The target is the bacterial flagellar basal-body rod protein FlgC.

Target sequence: MRIGSLADAMRYSATGLTAERSRMDVISTNLANANSIARKGEEGYRRRLVSLTSTESGVAIESIKPDMKTAFQEKYEPGHDYANDRGYITMSNIDPISEMVDMIGASRAYEANIAAFNTAKGMQNSALQIGKA

Starting binder sequence: SQMQVSPVQLFISFANQHIEANEHSGQFKLLAKLKKLVKQAEKVNEKFKKKVEAGDPTAPDDYQKALDLIEQILAVLKEMKANQ

In silico complex, binder last:
Amino acid sequence: MRIGSLADAMRYSATGLTAERSRMDVISTNLANANSIARKGEEGYRRRLVSLTSTESGVAIESIKPDMKTAFQEKYEPGHDYANDRGYITMSNIDPISEMVDMIGASRAYEANIAAFNTAKGMQNSALQIGKA
Amino acid sequence: SQMQVSPVQLFISFANQHIEANEHSGQFKLLAKLKKLVKQAEKVNEKFKKKVEAGDPTAPDDYQKALDLIEQILAVLKEMKANQ
Repeated sequence: MRIGSLADAMRYSATGLTAERSRMDVISTNLANANSIARKGEEGYRRRLVSLTSTESGVAIESIKPDMKTAFQEKYEPGHDYANDRGYITMSNIDPISEMVDMIGASRAYEANIAAFNTAKGMQNSALQIGKA
Repeated sequence: SQMQVSPVQLFISFANQHIEANEHSGQFKLLAKLKKLVKQAEKVNEKFKKKVEAGDPTAPDDYQKALDLIEQILAVLKEMKANQ
């Protein structure tokens, strides 16, 4: 197995760590806002969508954009101060179960990047040991 | 470095809120399974946190076990949602 450069492999893995951590932060923010209630006449909180891309220099966040396609969730709460004339409150367009699935994927990718980084670092340290038997 | 609120703790918090919200749903079997899995995930997450504080190099094994339990929790949550 050949790695073009151990330093490049370490750098690539490090960018993956940063990208996946940022992705987990966005997912955590979505989860924290999943049950938010819009004030009367306002839109609900919109889910943030994260896209990652691979470049020559590593993994990067391509975009973070609001989800403009998914409809807001509504809940029947006629006594609520923010209920509309039909008795419904408007909530976010976030499905917490879907966000949790995405979080597991990001968490496992993060751990994979740690493992790749540590492997490359160990190989570089072994290559720098002059005089070993 | 310093431990923050982990993805595992976030999942546990969400699952506990879901248990409370659905305590009277009539889905007794699924709710019991969910409670058991959450308790297991809490124990494994606490073991993970203690190992990190102690510098125990096996801490990542417990983190992976917690993620596996969370996947089972999500499967139960999906089934409970489908029954609503």

All structures and outcomes here are computed predictions about the binding interface, not measurements.

The first variant carries D68N. In the starting design, our initial reference, D68 on binder helix 3 forms a salt bridge with target R108. As modeled, the substitution appears to leave binding essentially unaffected, and it is not kept. N68 hydrogen-bonds to the same arginine, which may make up for the lost charge pair.

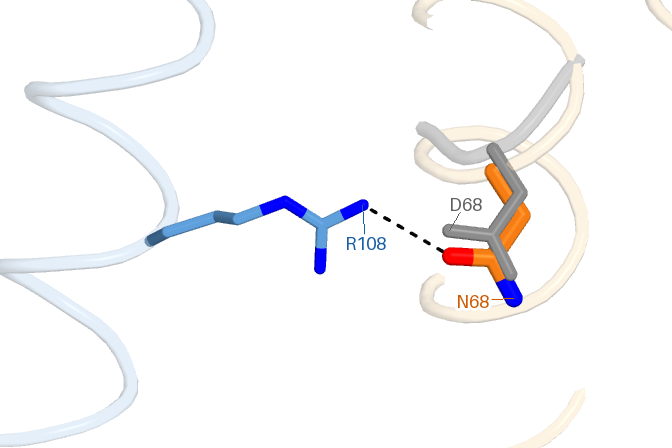
D68N beside target R108, with the old side chain gray, the new one orange and the target blue. Here and below, any dashes link polar atoms that lie close in one sampled model; some don't hold up in repeat predictions, and the text doesn't count them.

Two changes are made to helix 3: L74E and K81M. L74 rests against target M100 and V101, while K81 pairs with target D95 and leans on I97. The predicted outcome for binding is a steep decline, so the reference stands. Neither new residue can be placed reliably. Burying a carboxylate among nonpolar side chains is a plausible cause, though methionine also gives up the salt bridge.

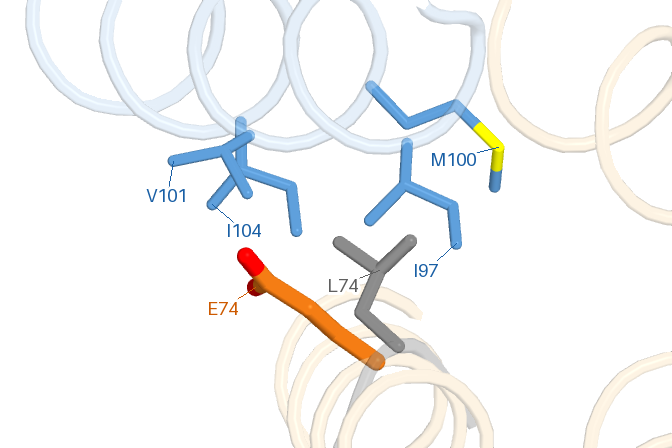
L74E, with the variant laid onto the reference pose, near target I97, M100, V101 and I104.

Q64E replaces a helix 3 glutamine that hydrogen-bonds to target R108. In its presence, predicted binding appears unchanged, and the reference stays. E64 only grazes R108, and binder F11 loses contact with target M103 and I104. An opposite charge nearby does not guarantee a salt bridge.

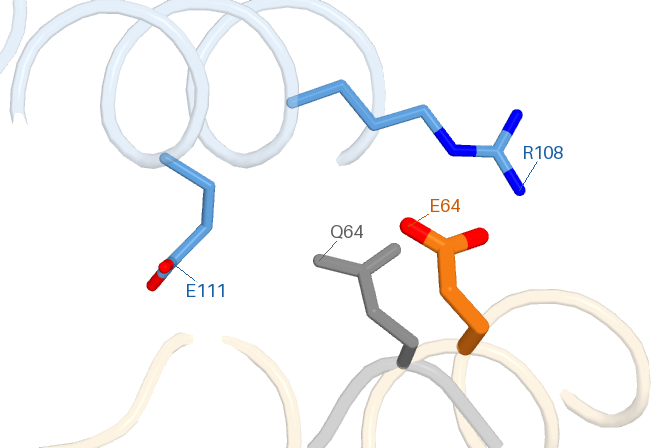
Q64E with target R108 and E111.

I70L alters a helix 3 residue lying against target I104. The computed effect is favorable for binding, and this variant becomes the reference. L70 still meets I104, while binder F11 loses target M103 and binder L77 loses target I97. These contacts do not explain the gain, although leucine's greater preference for helices might contribute.

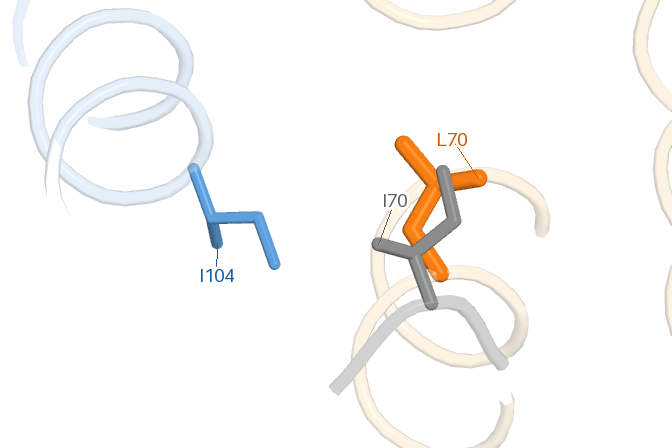
I70L with target I104.

Q4D and D68E come together. Q4, on helix 1, has no consistent partner in the reference, and D68 pairs with target R108. Introducing both is expected to leave binding about the same, so neither is kept. D4 forms a salt bridge with target R21, but E68 hardly reaches R108, and binder K81 slips off target I97. Gains and losses may cancel.

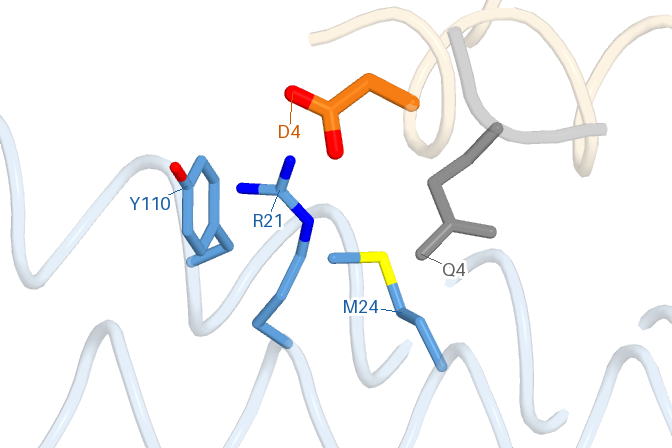
Q4D, with the old binder laid onto the new pose, near target R21, M24 and Y110.

F14V shrinks a helix 1 side chain that touches target L31, P96 and M100. In the model it appears to make little difference to binding, and the reference is retained. V14 keeps L31 and M100 but loses P96, suggesting that the aromatic ring is dispensable.

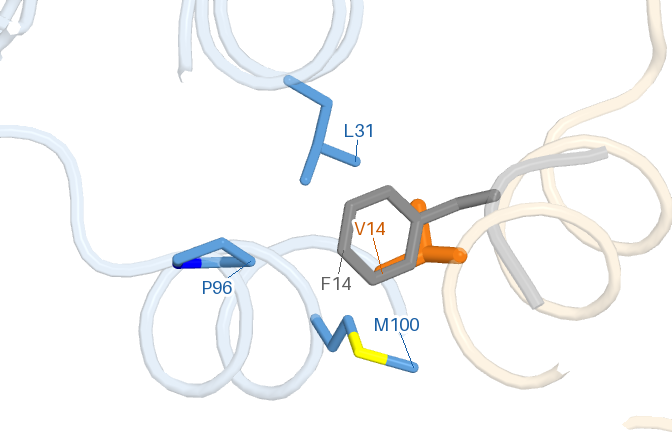
F14V with target L31, P96 and M100.

The binder next receives L74H and L77F on helix 3. L74 sits against target M100, V101 and I104, and L77 against M100. The outcome is a large drop in predicted binding, and both are discarded. The model cannot settle where either new residue sits. A polar histidine may suit this hydrophobic patch poorly, or the two rings may crowd it.

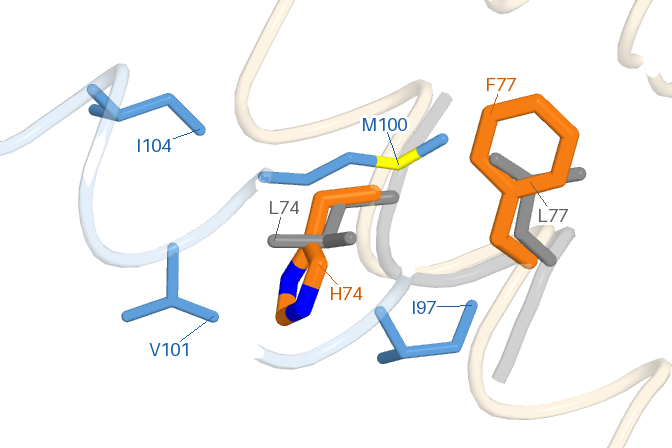
L74H and L77F with target I97, M100, V101 and I104.

D68E is now paired with K78R, also on helix 3. D68 makes its salt bridge to target R108, and K78 lies along target I97. With these substitutions, modeled binding appears diminished, so the reference holds. E68 only brushes R108, and R78 makes faint contact with target I97 and V101. Both keep their charge yet loosen their contacts, so side-chain length and shape probably matter.

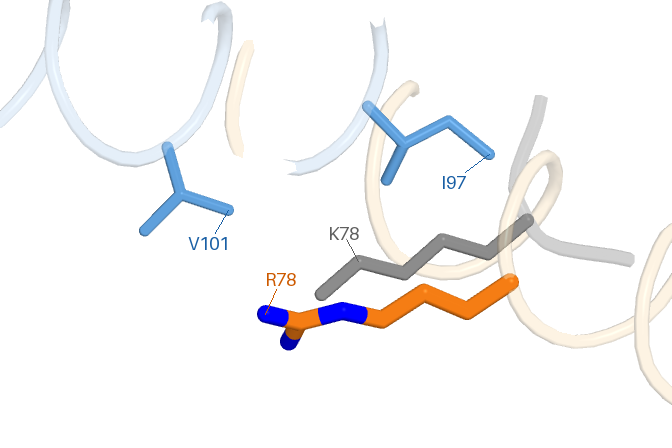
K78R with target I97 and V101.

L74R and K78M replace the leucine covering target M100, V101 and I104 and the lysine beside target I97. The predicted effect is unfavorable for binding, and neither is carried forward. R74 retains only V101, while M78 keeps I97 and binder L77 regains it. Reduced hydrophobic cover at position 74 is a likely cause, though the pair does not isolate it.

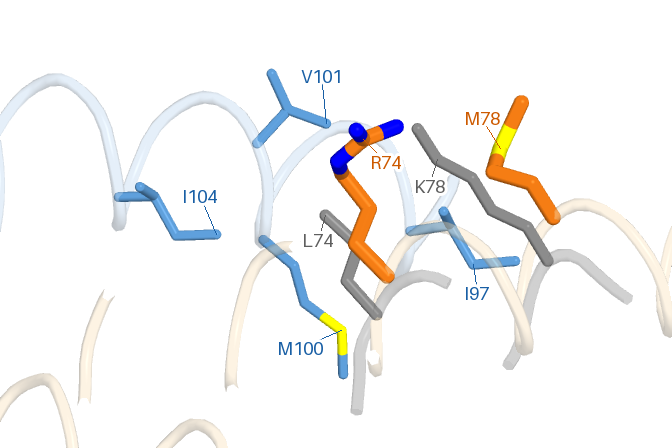
L74R and K78M with target I97, M100, V101 and I104.

P7I and F11L lie on helix 1, where P7 touches target M24 and M103, and F11 touches target M100 and I104. Introducing them is predicted to raise binding, and the pair joins the reference. I7 keeps the proline's partners, while L11 meets M100 and M103. Binder Q4 gains a hydrogen bond to target E111 and binder L77 reaches target I97, but binder F14 and L70 lose target M100 and I104, respectively. Replacing proline may steady the helix, and leucine may fit better between the methionines, but neither can be credited alone.

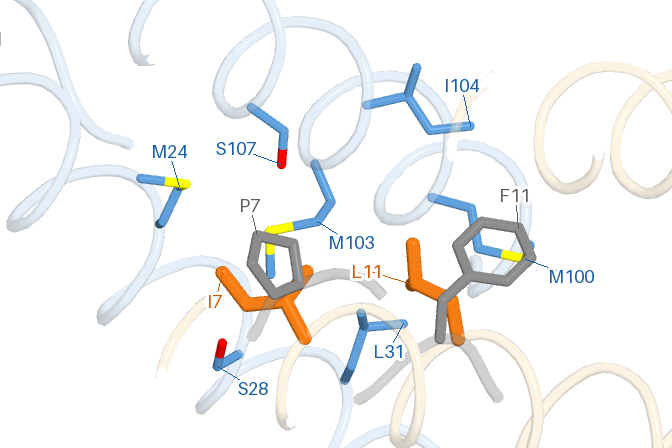
P7I and F11L with target M24, S28, L31, M100, M103, I104 and S107.

Q64R and L67Q alter helix 3, where Q64 hydrogen-bonds to target R108 and L67 nestles against target S107 and R108. The modeled pair appears to impair binding and is set aside. R64 finds no lasting partner, Q67 only skims S107 and R108, and binder D68 loses its salt bridge. Charge repulsion near the target arginine and the loss of leucine's packing could both contribute.

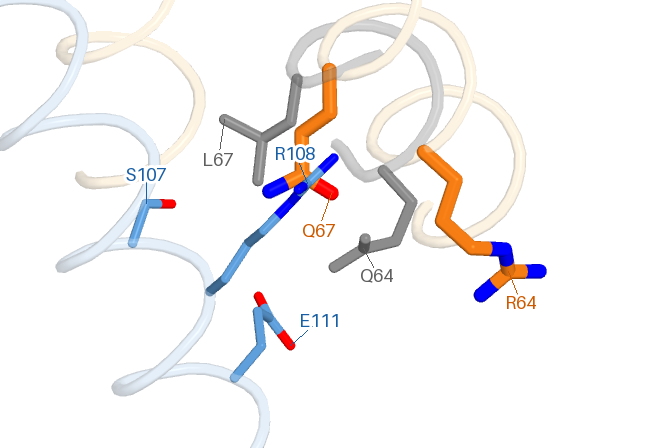
L67Q and Q64R with target S107, R108 and E111.

A single change, K81L, replaces the lysine that pairs with target D95 and rests on I97. The computed outcome is no appreciable change in binding, and the reference keeps K81. L81 has only a glancing contact with I97, so the salt bridge seems to contribute little. This also hints that L74E was the greater burden when it accompanied K81M.

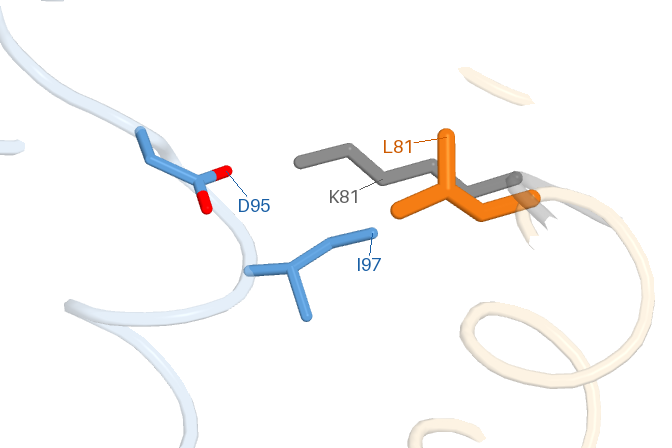
K81L with target D95 and I97.

I7L and Q64F change one residue on each contacting helix. I7 touches target M24 and M103, and Q64 hydrogen-bonds to target R108. In their presence, predicted binding appears greatly diminished, and the reference is unchanged. L7 keeps both methionines, while F64 lies against target E111 and forgoes the hydrogen bond. The contacts do not account for so large a drop, or show which substitution is responsible.

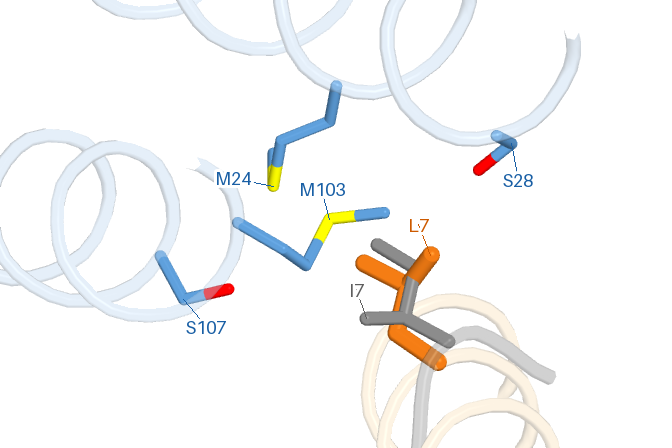
I7L with target M24, S28, M103 and S107.

Y63L replaces a helix 3 tyrosine that hydrogen-bonds to target S107 and leans on E111. The modeled effect is favorable for binding, making this the reference. L63 keeps the E111 contact, binder Q4 now hydrogen-bonds to both the side chain and backbone of S107, and binder L70 regains target I104. The smaller residue may leave room for Q4 to take over the tyrosine's polar role.

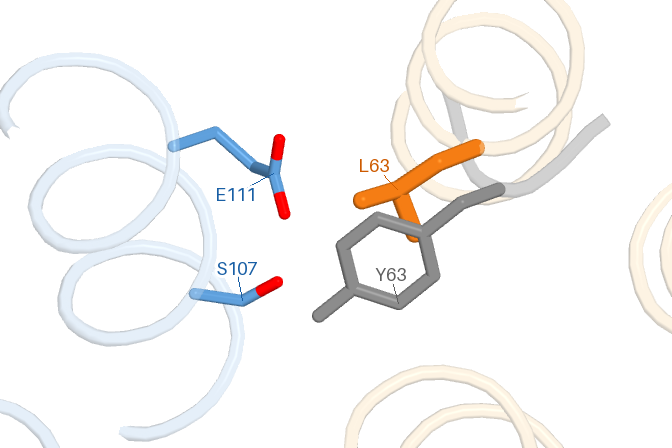
Y63L with target S107 and E111.

L10F and Q17S fall on helix 1. L10 fits against target S28 and L31, while Q17 just reaches target N35. Introducing them is expected to lower binding, so neither is adopted. F10 retains only L31, and S17 has no stable contact. Binder Q4 loses its hydrogen bond to target E111, although binder Q4, P60 and L67 gain packing against target Y110, E111 and I104, respectively. The ring may be too bulky beside S28, but a cost from Q17S cannot be excluded.

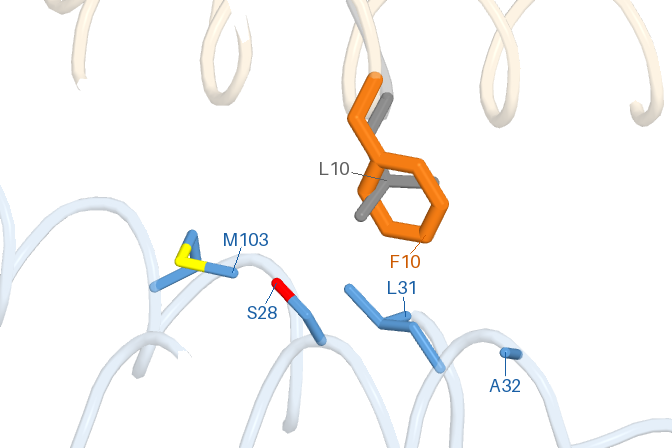
L10F with target S28, L31, A32 and M103.

F14V returns alongside L74V. In the reference, F14 touches target L31, and L74 touches target M100, V101 and I104. Modeled together, they appear to enhance binding, and both enter the reference. V14 meets L31 and M100, and V74 keeps M100 and V101. Binder Q4, H18 and L67 gain packing against target S107, P96 and I104, respectively. Smaller hydrophobic side chains may let both helices settle closer. F14V alone is neutral on an earlier reference, so the gain could come from L74V, the combination or the changed surroundings.

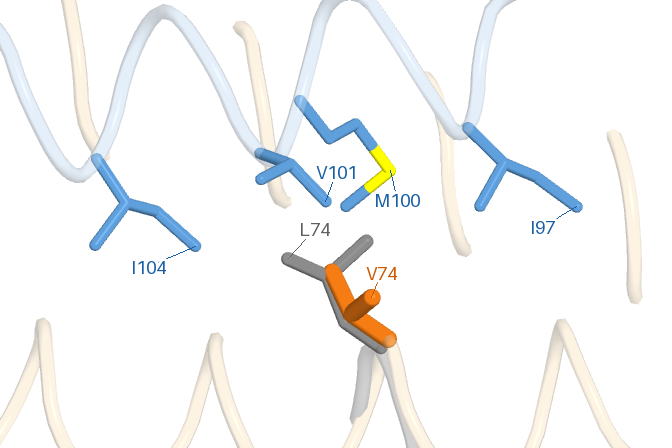
L74V with target I97, M100, V101 and I104.

This variant is the best overall, carrying P7I, F11L, F14V, Y63L, I70L and L74V. It is predicted to bind far better than the starting design, and its interface is modeled with confidence.

Final binder sequence: SQMQVSIVQLLISVANQHIEANEHSGQFKLLAKLKKLVKQAEKVNEKFKKKVEAGDPTAPDDLQKALDLLEQIVAVLKEMKANQ

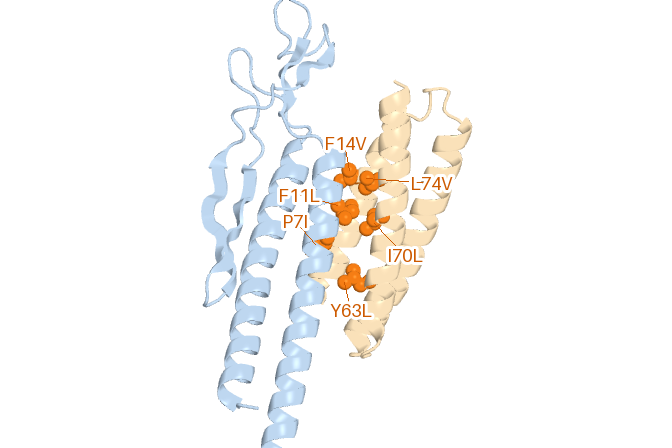
The final complex, with the target pale blue, the binder pale orange and the side chains that differ from the start as orange spheres.

For FlgC, the predictions favor two binder helices presenting modestly sized aliphatic side chains. On helix 1, I7, L10, L11 and V14 cover target M24, S28, L31, M100 and M103. On helix 3, L67, L70, V74 and L77 cover target I97, M100, V101 and I104, with binder K78 alongside I97 and binder L63 against target E111. Polar residues complete the interface: binder Q4 hydrogen-bonds to target S107 and E111, while binder Q64, D68 and E71 engage target R108. The salt bridges from binder positions 68 and 81 each appear replaceable.

The predictions disfavor variants with a charged or polar residue at binder position 74 or 67, an aromatic ring at 10, 64 or 77, or arginine at 64 or 78. Each of these warnings comes from paired substitutions, so no single residue is proven at fault. The pattern they favor is a compact nonpolar face over the target's hydrophobic patch, with amide or acidic partners around target R108.